Tuning a nanobody against an antitoxin domain

The target is an antitoxin Xre/MbcA/ParS-like toxin-binding domain-containing protein, and the sequence used here may be just one domain of it. The binding site spans several helices, nearby loops and the C-terminal tail.

Target sequence: MSMQDMYLSAFKQEHWDTFVELFDEWYATLPTEWKEEARLRGIPEDIGRVLLCEMKDSALKWIEKKVPALGDQSPASYLETEEGTNALRAAILRMPR

Starting nanobody (VHH): EVQLVESGGRLVRTGGSLRLSCAASGFTVSNAGMGWFRQAPGKEREVVAAIFWGSGITWHADFVKGRFTISRDNAKNTVYLQMNSLKPEDTAVYYCAAVARVDEDSDDWKKYWGQGTQVTVSS

Co-folded model of the target and the binder:
């Protein structure tokens, strides 16, 4: 079972939706240019909300880096499929920071 | 049970400094996203600064950059807001907030709020 498969099996939409909403006030204050860059790179808006709040513009570099918690794959590689995207959402909820 | 207790708010003159403290219990501050918010009478609550997780990446709103600094002391499980060059428009109730897991093994996260501490800046 791949790391993506393990995260996908744990994914619950209600946990993700609740988590994303917790960042609404912080996201509203972020620079518009960060939000635009994330959108232009094809990062889903909900994922972008969380990552930009947590990491500032470093999120844009992190999306391309191989990450041990993702089985040494990049978040960008997860985003190539809908299942991988949900796996990334689950990973974001669980990763130690 | 999760608790956030702010302290340090008081009356100060324009140009003065204050340090606010937020003592946390029921969770570890380095495992949480911690922030300071403020709300002035008749205005919406706004985020002032944040410090996130173990990395401790900090974030400050543009209107306080260069004047306010968030920090934390993991040994005391406490977050601070150092406020310098205070202006009358900084007058507000300041709230500590946390985004933390409900339980250590949970995918369930919540936002918790302190009761607030009043900062008043006189002209």
């Amino acid at each position: 079972m791949s790391m993506q498969d393990m995260y996908l099996s744990a994914f619950k939409q209600e946990h993700w939706d609740t988590f994303v909403e917790l960042f609404d006030e912080w996201y509203a204050t972020l620079p518009t240019e960060w939000k635009e860059e994330a959108r232009l790179r094809g990062i889903p808006e909900d994922i972008g909300r969380v990552l930009l709040c947590e990491m500032k513009d470093s999120a844009l570099k992190w999306i391309e880096k191989k990450v041990p918690a993702l089985g040494d794959q990049s978040p960008a590689s997860y985003l190539e499929t809908e299942e991988g995207t949900n796996a990334l959402r689950a990973a974001i909820l669980r990763m130690p920071r | 049970e999760v608790q956030l207790v702010e302290s340090g708010g008081r009356l100060v003159r324009t140009g003065g400094s204050l340090r606010l403290s937020c003592a946390a219990s029921g969770f570890t501050v380095s495992n949480a996203g911690m922030g300071w918010f403020r709300q002035a009478p008749g205005k919406e609550r706004e985020v002032v600064a944040a410090i996130f997780w173990g990395s401790g990446i900090t974030w400050h709103a543009d209107f306080v950059k260069g004047r306010f600094t968030i920090s934390r002391d993991n040994a005391k499980n406490t977050v601070y807001l150092q406020m310098n060059s205070l202006k009358p428009e900084d007058t507000a109730v300041y709230y500590c907030a946390a985004v933390a897991r409900v339980d250590e093994d949970s995918d369930d996260w919540k936002k918790y709020w302190g009761q607030g501490t009043q900062v008043t800046v006189s002209s």

Residues are numbered sequentially along each chain, without an antibody numbering scheme. The target offers a hydrophobic patch of F19, L22, F23 and W26, flanked by H15 and E25, along with the stretches C53 to K56 and L93 to R97. The binder meets these with CDR2, CDR3 and part of its framework. All structures and binding changes here are computed rather than measured, and reflect how a structure prediction model rates each variant's interface.

The first variant is R101->L, in CDR3. The arginine hydrogen-bonds to the backbone of target L93 and R94, though it lies near the like charge of target R97. The modelled interface deteriorates sharply. The model cannot place this binder with confidence, which suggests that the backbone bonds, impossible for a leucine side chain, outweigh any charge repulsion.

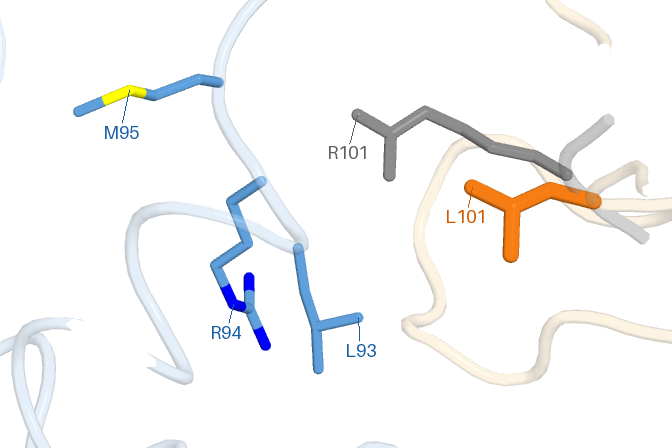
R101->L, with the old side chain in gray, the new one in orange, and target L93, R94 and M95 in blue. Here and below, any dashes link polar atoms that lie close in one sampled model; the description keeps to bonds found in a majority of the models.

W109->Y changes a CDR3 tryptophan that rests against target F19 and hydrogen-bonds to the backbone of target L93. The prediction is essentially unchanged, and the starting design stays. Tyrosine keeps both interactions and adds a hydrogen bond to target R97, so either aromatic hydrogen-bond donor seems to serve.

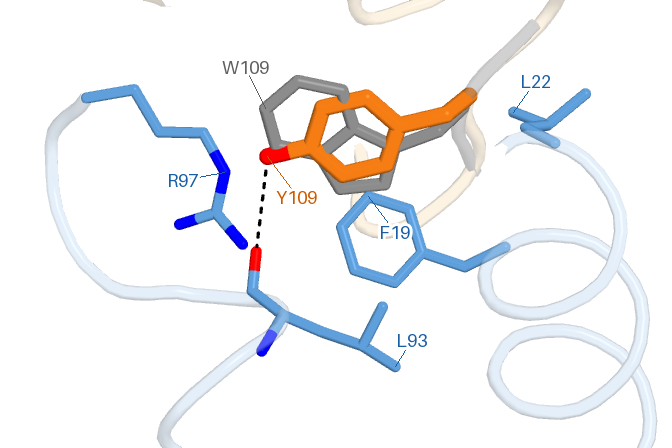
W109->Y beside target F19, L22, L93 and R97.

W53->S/V99->T/W109->Y combines that tyrosine with two other mutations. In CDR2, W53 touches target E54 and R97 and hydrogen-bonds to the former, while V99 in CDR3 sits against target L22 and W26. The variant comes out far behind in the prediction and has no reliable pose. Since the tyrosine was tolerated alone, lost hydrophobic contact at binder position 53 or 99 is the likelier cause.

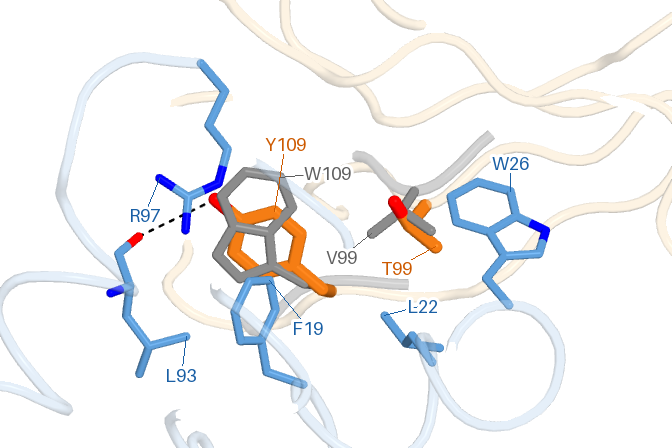
W109->Y and V99->T with target F19, L22, W26, L93 and R97.

V99->I adds one carbon to the valine facing target L22 and W26. The modelled interface improves, making this the best design so far. Isoleucine keeps the contact with target L22 and reaches F23, probably filling the hydrophobic patch more completely.

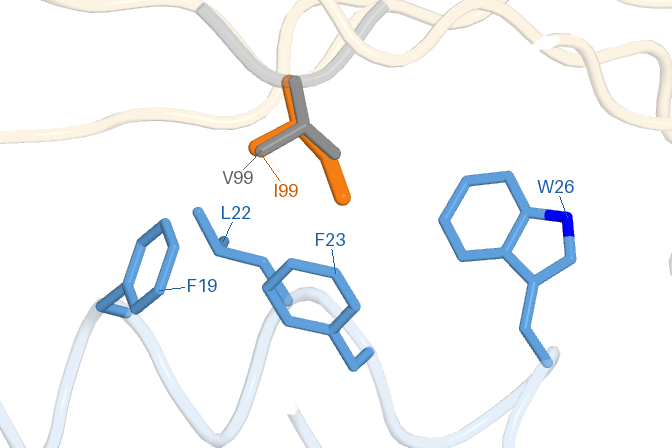
V99->I among target F19, L22, F23 and W26.

With I99 carried forward, F52->R replaces a CDR2 ring that lies against target W26 and C53. This variant is predicted to bind much worse. Arginine touches target M55 and bonds to the backbone of target E54 and R97, but the binder shifts, and its W53 and F37 lose hold of target E54 and E25 respectively. The new polar bonds apparently cannot repay the lost packing.

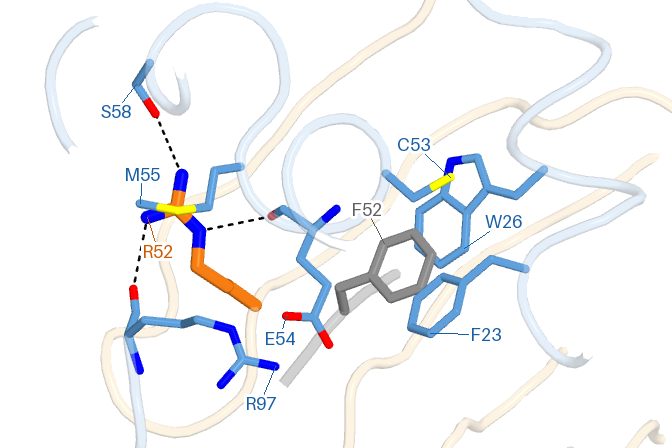
F52->R near target W26, C53, E54, M55 and R97.

I57->L/W59->Q/K111->Y alters both contacting loops. In CDR2, I57 touches target M55 and K56, and W59 touches target W26 and T29. In CDR3, K111 forms a salt bridge with target E25 and lies along target L22, bonding to its backbone. The modelled interface deteriorates severely, and no trustworthy pose remains. Losing the ring or the salt bridge could be responsible, but the effects cannot be separated.

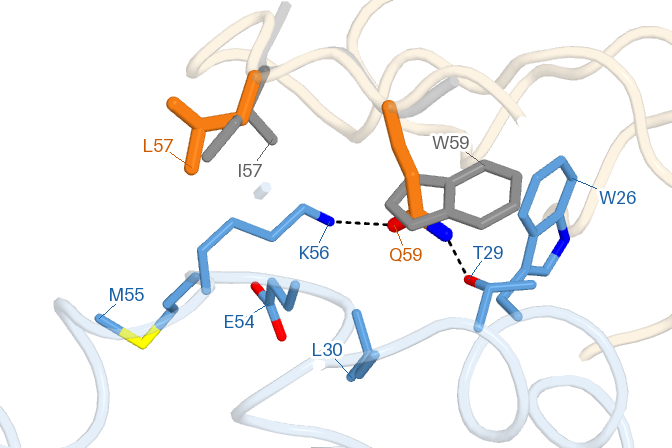
W59->Q and I57->L with target W26, T29, L30, M55 and K56.

Next is F52->M/S106->N/D108->R. F52 contacts target W26 and C53, while in CDR3 S106 has no lasting target contact and D108 touches target H15. The variant comes out ahead in the prediction, and all three mutations are kept. Methionine lies against target W26 and E54, N106 stays free, and R108 still meets target H15, although binder R101 loses its bond to target R94. A flexible hydrophobic side chain may fit well beside target W26, but no single mutation can take the credit.

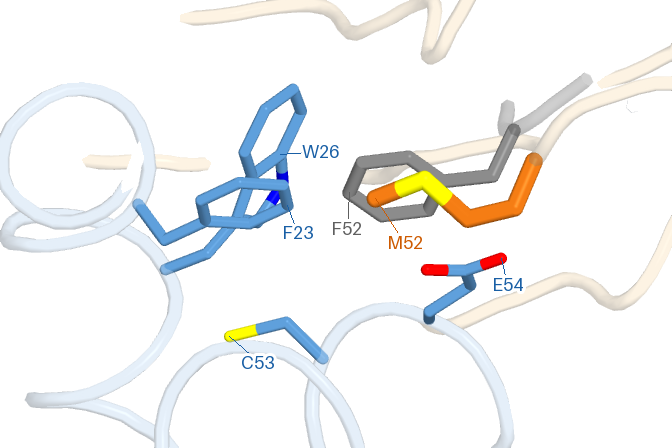
F52->M beside target F23, W26, C53 and E54.

M34->L changes a CDR1 residue that makes no consistent contact with the target. The variant comes out level in the prediction and is not adopted. Leucine only grazes target W26, probably too lightly to matter.

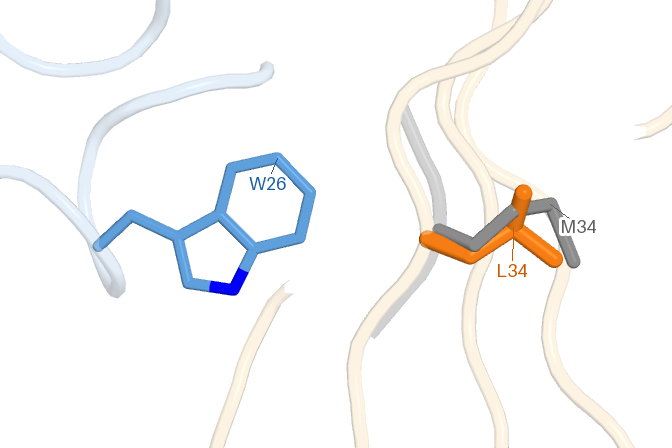
M34->L with target W26.

R108->G removes the side chain that leans on target H15. The design is predicted to bind worse. Glycine has no stable contact with the target and may also loosen CDR3. Arginine therefore seems useful, though this does not show that it beats the original aspartate.

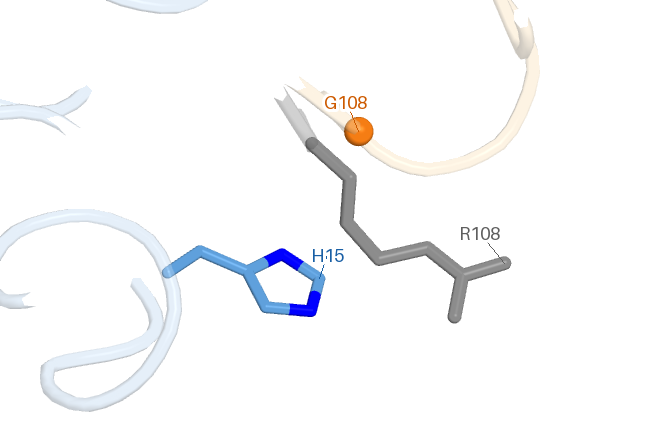
R108->G with target H15.

I99->T puts a smaller, polar residue where isoleucine meets target L22 and F23. It falls far behind in the prediction. Threonine still touches target L22 but no longer reaches F23, so the patch is probably left underfilled.

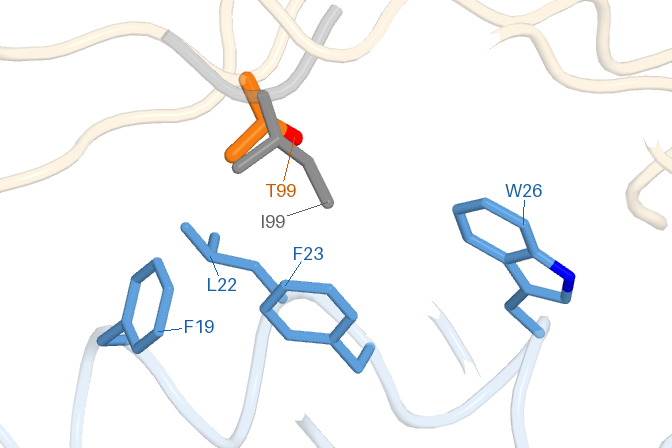
I99->T among target F19, L22, F23 and W26.

M52->R replaces the methionine lying against target W26 and E54. The modelled interface deteriorates. As before, arginine turns to target M55 and the backbone of target R97, and the binder moves. Binder W53 leaves target E54 for R94, M95 and P96, and framework R45 loses its salt bridge with target E25. Both arginine variants suggest that position 52 needs to stay hydrophobic and in contact with target W26.

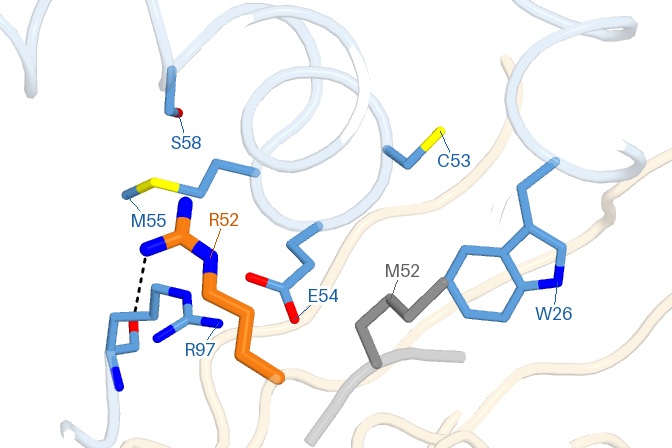
M52->R near target W26, E54, M55 and R97.

G54->Y/I99->P/K110->Y changes the isoleucine on target L22 and F23, along with a CDR2 glycine that brushes target R97 and a CDR3 lysine that brushes target L22. Predicted binding is far worse, and the model settles on no convincing arrangement. Proline may distort CDR3, and tyrosine may crowd the glycine's place, but neither is tested alone.

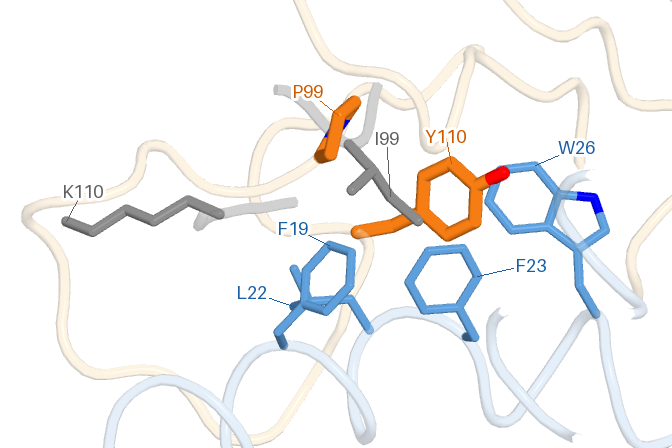
I99->P and K110->Y, laid onto the earlier design's pose, with target F19, L22, F23 and W26.

I99->V restores the starting residue at the position touching target L22 and F23. The modelled interface deteriorates markedly. Like threonine, valine keeps target L22 and loses F23. Because valine is nonpolar, the shared problem appears to be insufficient reach.

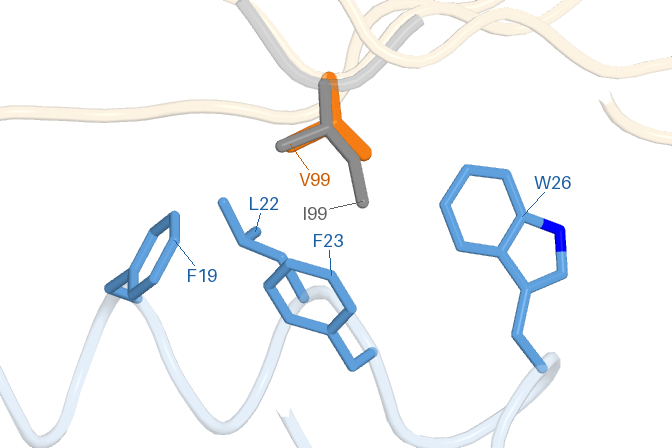
I99->V among target F19, L22, F23 and W26.

W109->V shrinks the residue that now contacts target F19 and R97 and bonds to the backbone of target L93. This variant ends up far behind in the prediction, without a dependable pose. Valine lacks both the ring and the hydrogen-bond donor that tyrosine preserved, so one or both probably matter.

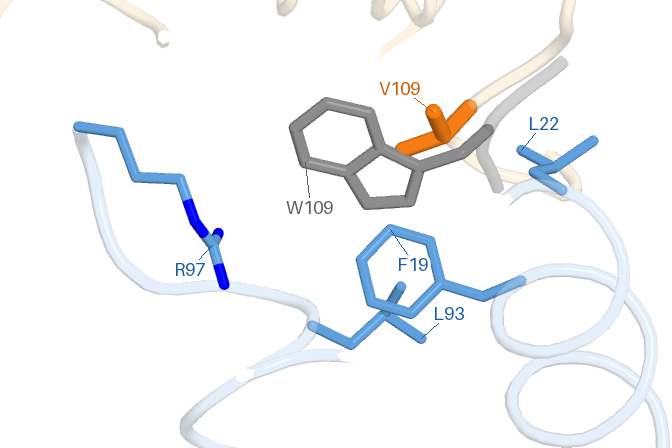
W109->V beside target F19, L22, L93 and R97.

R101->W replaces an arginine that at this stage bonds to the backbone of target L93 and M95. The design is predicted to bind much worse, and its placement becomes uncertain. Together with the leucine result, this suggests that the exposed backbone suits arginine's long reach and multiple donors better than hydrophobic bulk.

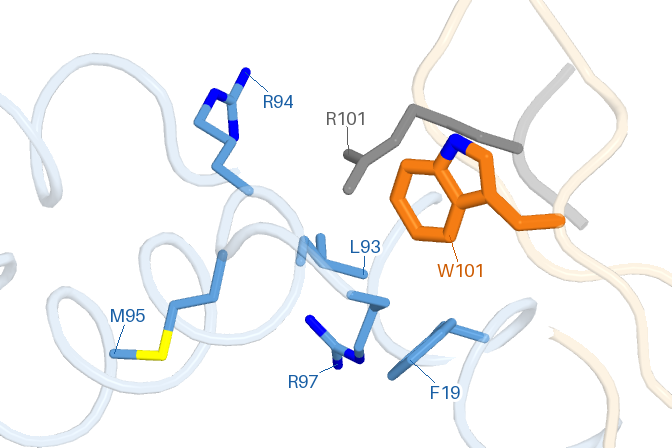
R101->W near target F19, L93, R94, M95 and R97.

T58->Y changes a CDR2 residue whose backbone hydrogen-bonds to target K56. The modelled interface improves, and this becomes the best design so far. The backbone bond persists, and the ring gains no target contact. Elsewhere, binder V47 gains target E25, while binder M52 and W59 lose target E54 and T29 respectively. These contacts do not clearly explain the gain.

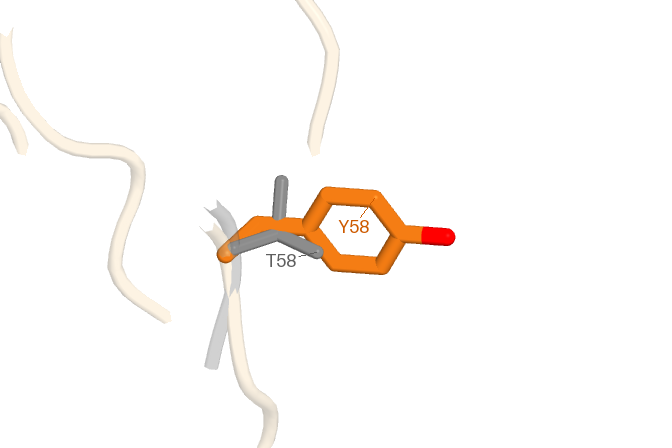
T58->Y, with no target residue close enough to be drawn.

K111->Y, this time alone, replaces the lysine that pairs with target E25 and bonds to the backbone of target L22. It comes out behind in the prediction. Tyrosine lies against target L22 and W26 and hydrogen-bonds to the latter, but this seems a poor exchange for the salt bridge and backbone bond.

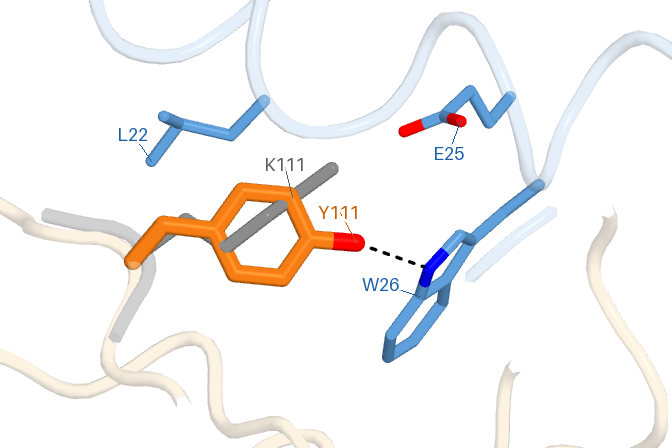
K111->Y with target L22, E25 and W26.

W53->L/G54->I/W109->R alters residues around target R97. Binder W53 touches it along with target F23 and E54, G54 shares a backbone hydrogen bond with it, and W109 contacts it and target F19 while bonding to target L93. The modelled interface deteriorates greatly. All three new residues touch target F19, and R109 keeps the bond to target L93. CDR2 forms new backbone bonds to target E54 and R97, but binder I57 and Y58 let go of target K56. The rearranged loop contacts or the missing rings may be responsible, though no single mutation is isolated.

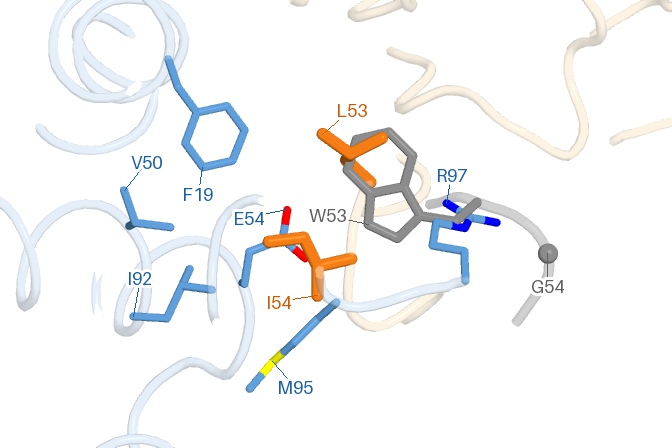
W53->L and G54->I, with the old binder laid onto the new pose, near target F19, E54, M95 and R97.

The best design overall carries F52->M/T58->Y/V99->I/S106->N/D108->R. It is predicted to bind far better than the start, and its interface is modelled with confidence.

Final sequence: EVQLVESGGRLVRTGGSLRLSCAASGFTVSNAGMGWFRQAPGKEREVVAAIMWGSGIYWHADFVKGRFTISRDNAKNTVYLQMNSLKPEDTAVYYCAAIARVDEDNDRWKKYWGQGTQVTVSS

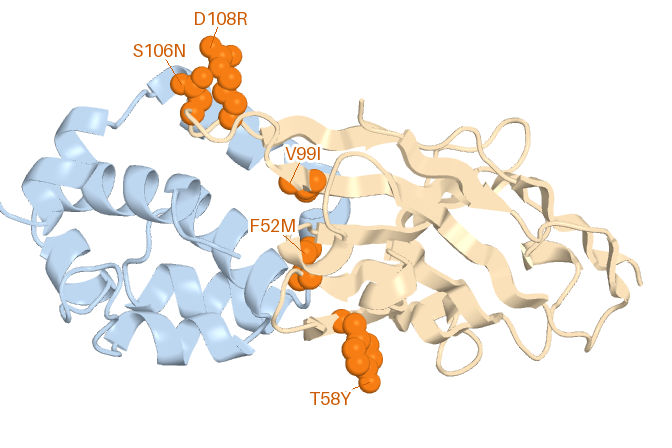
The final complex, with the target in pale blue, the binder in pale orange and the side chains that differ from the start as orange spheres.

The predictions favor a binder that covers the target's hydrophobic patch closely. That means isoleucine at binder position 99, long enough to reach target F23, and a hydrophobic residue such as methionine at 52, joining binder F37, V47, A50 and W59 around target W26. At binder position 109 they favor an aromatic donor, tryptophan or tyrosine, that can meet target F19 and the L93 backbone together.

Around that core, they favor binder R101 for the backbone near the target's C-terminus, K111 for target E25, and arginine over glycine at 108 for target H15. Tyrosine at binder position 58 helps for unclear reasons. Binder W53, G54 and W59 seem worth keeping, although they were changed only in combinations. The binder choices to avoid are shorter side chains at 99, arginine at 52, a small aliphatic residue at 109, hydrophobic replacements at 101, and giving up the salt bridge at 111 for a ring.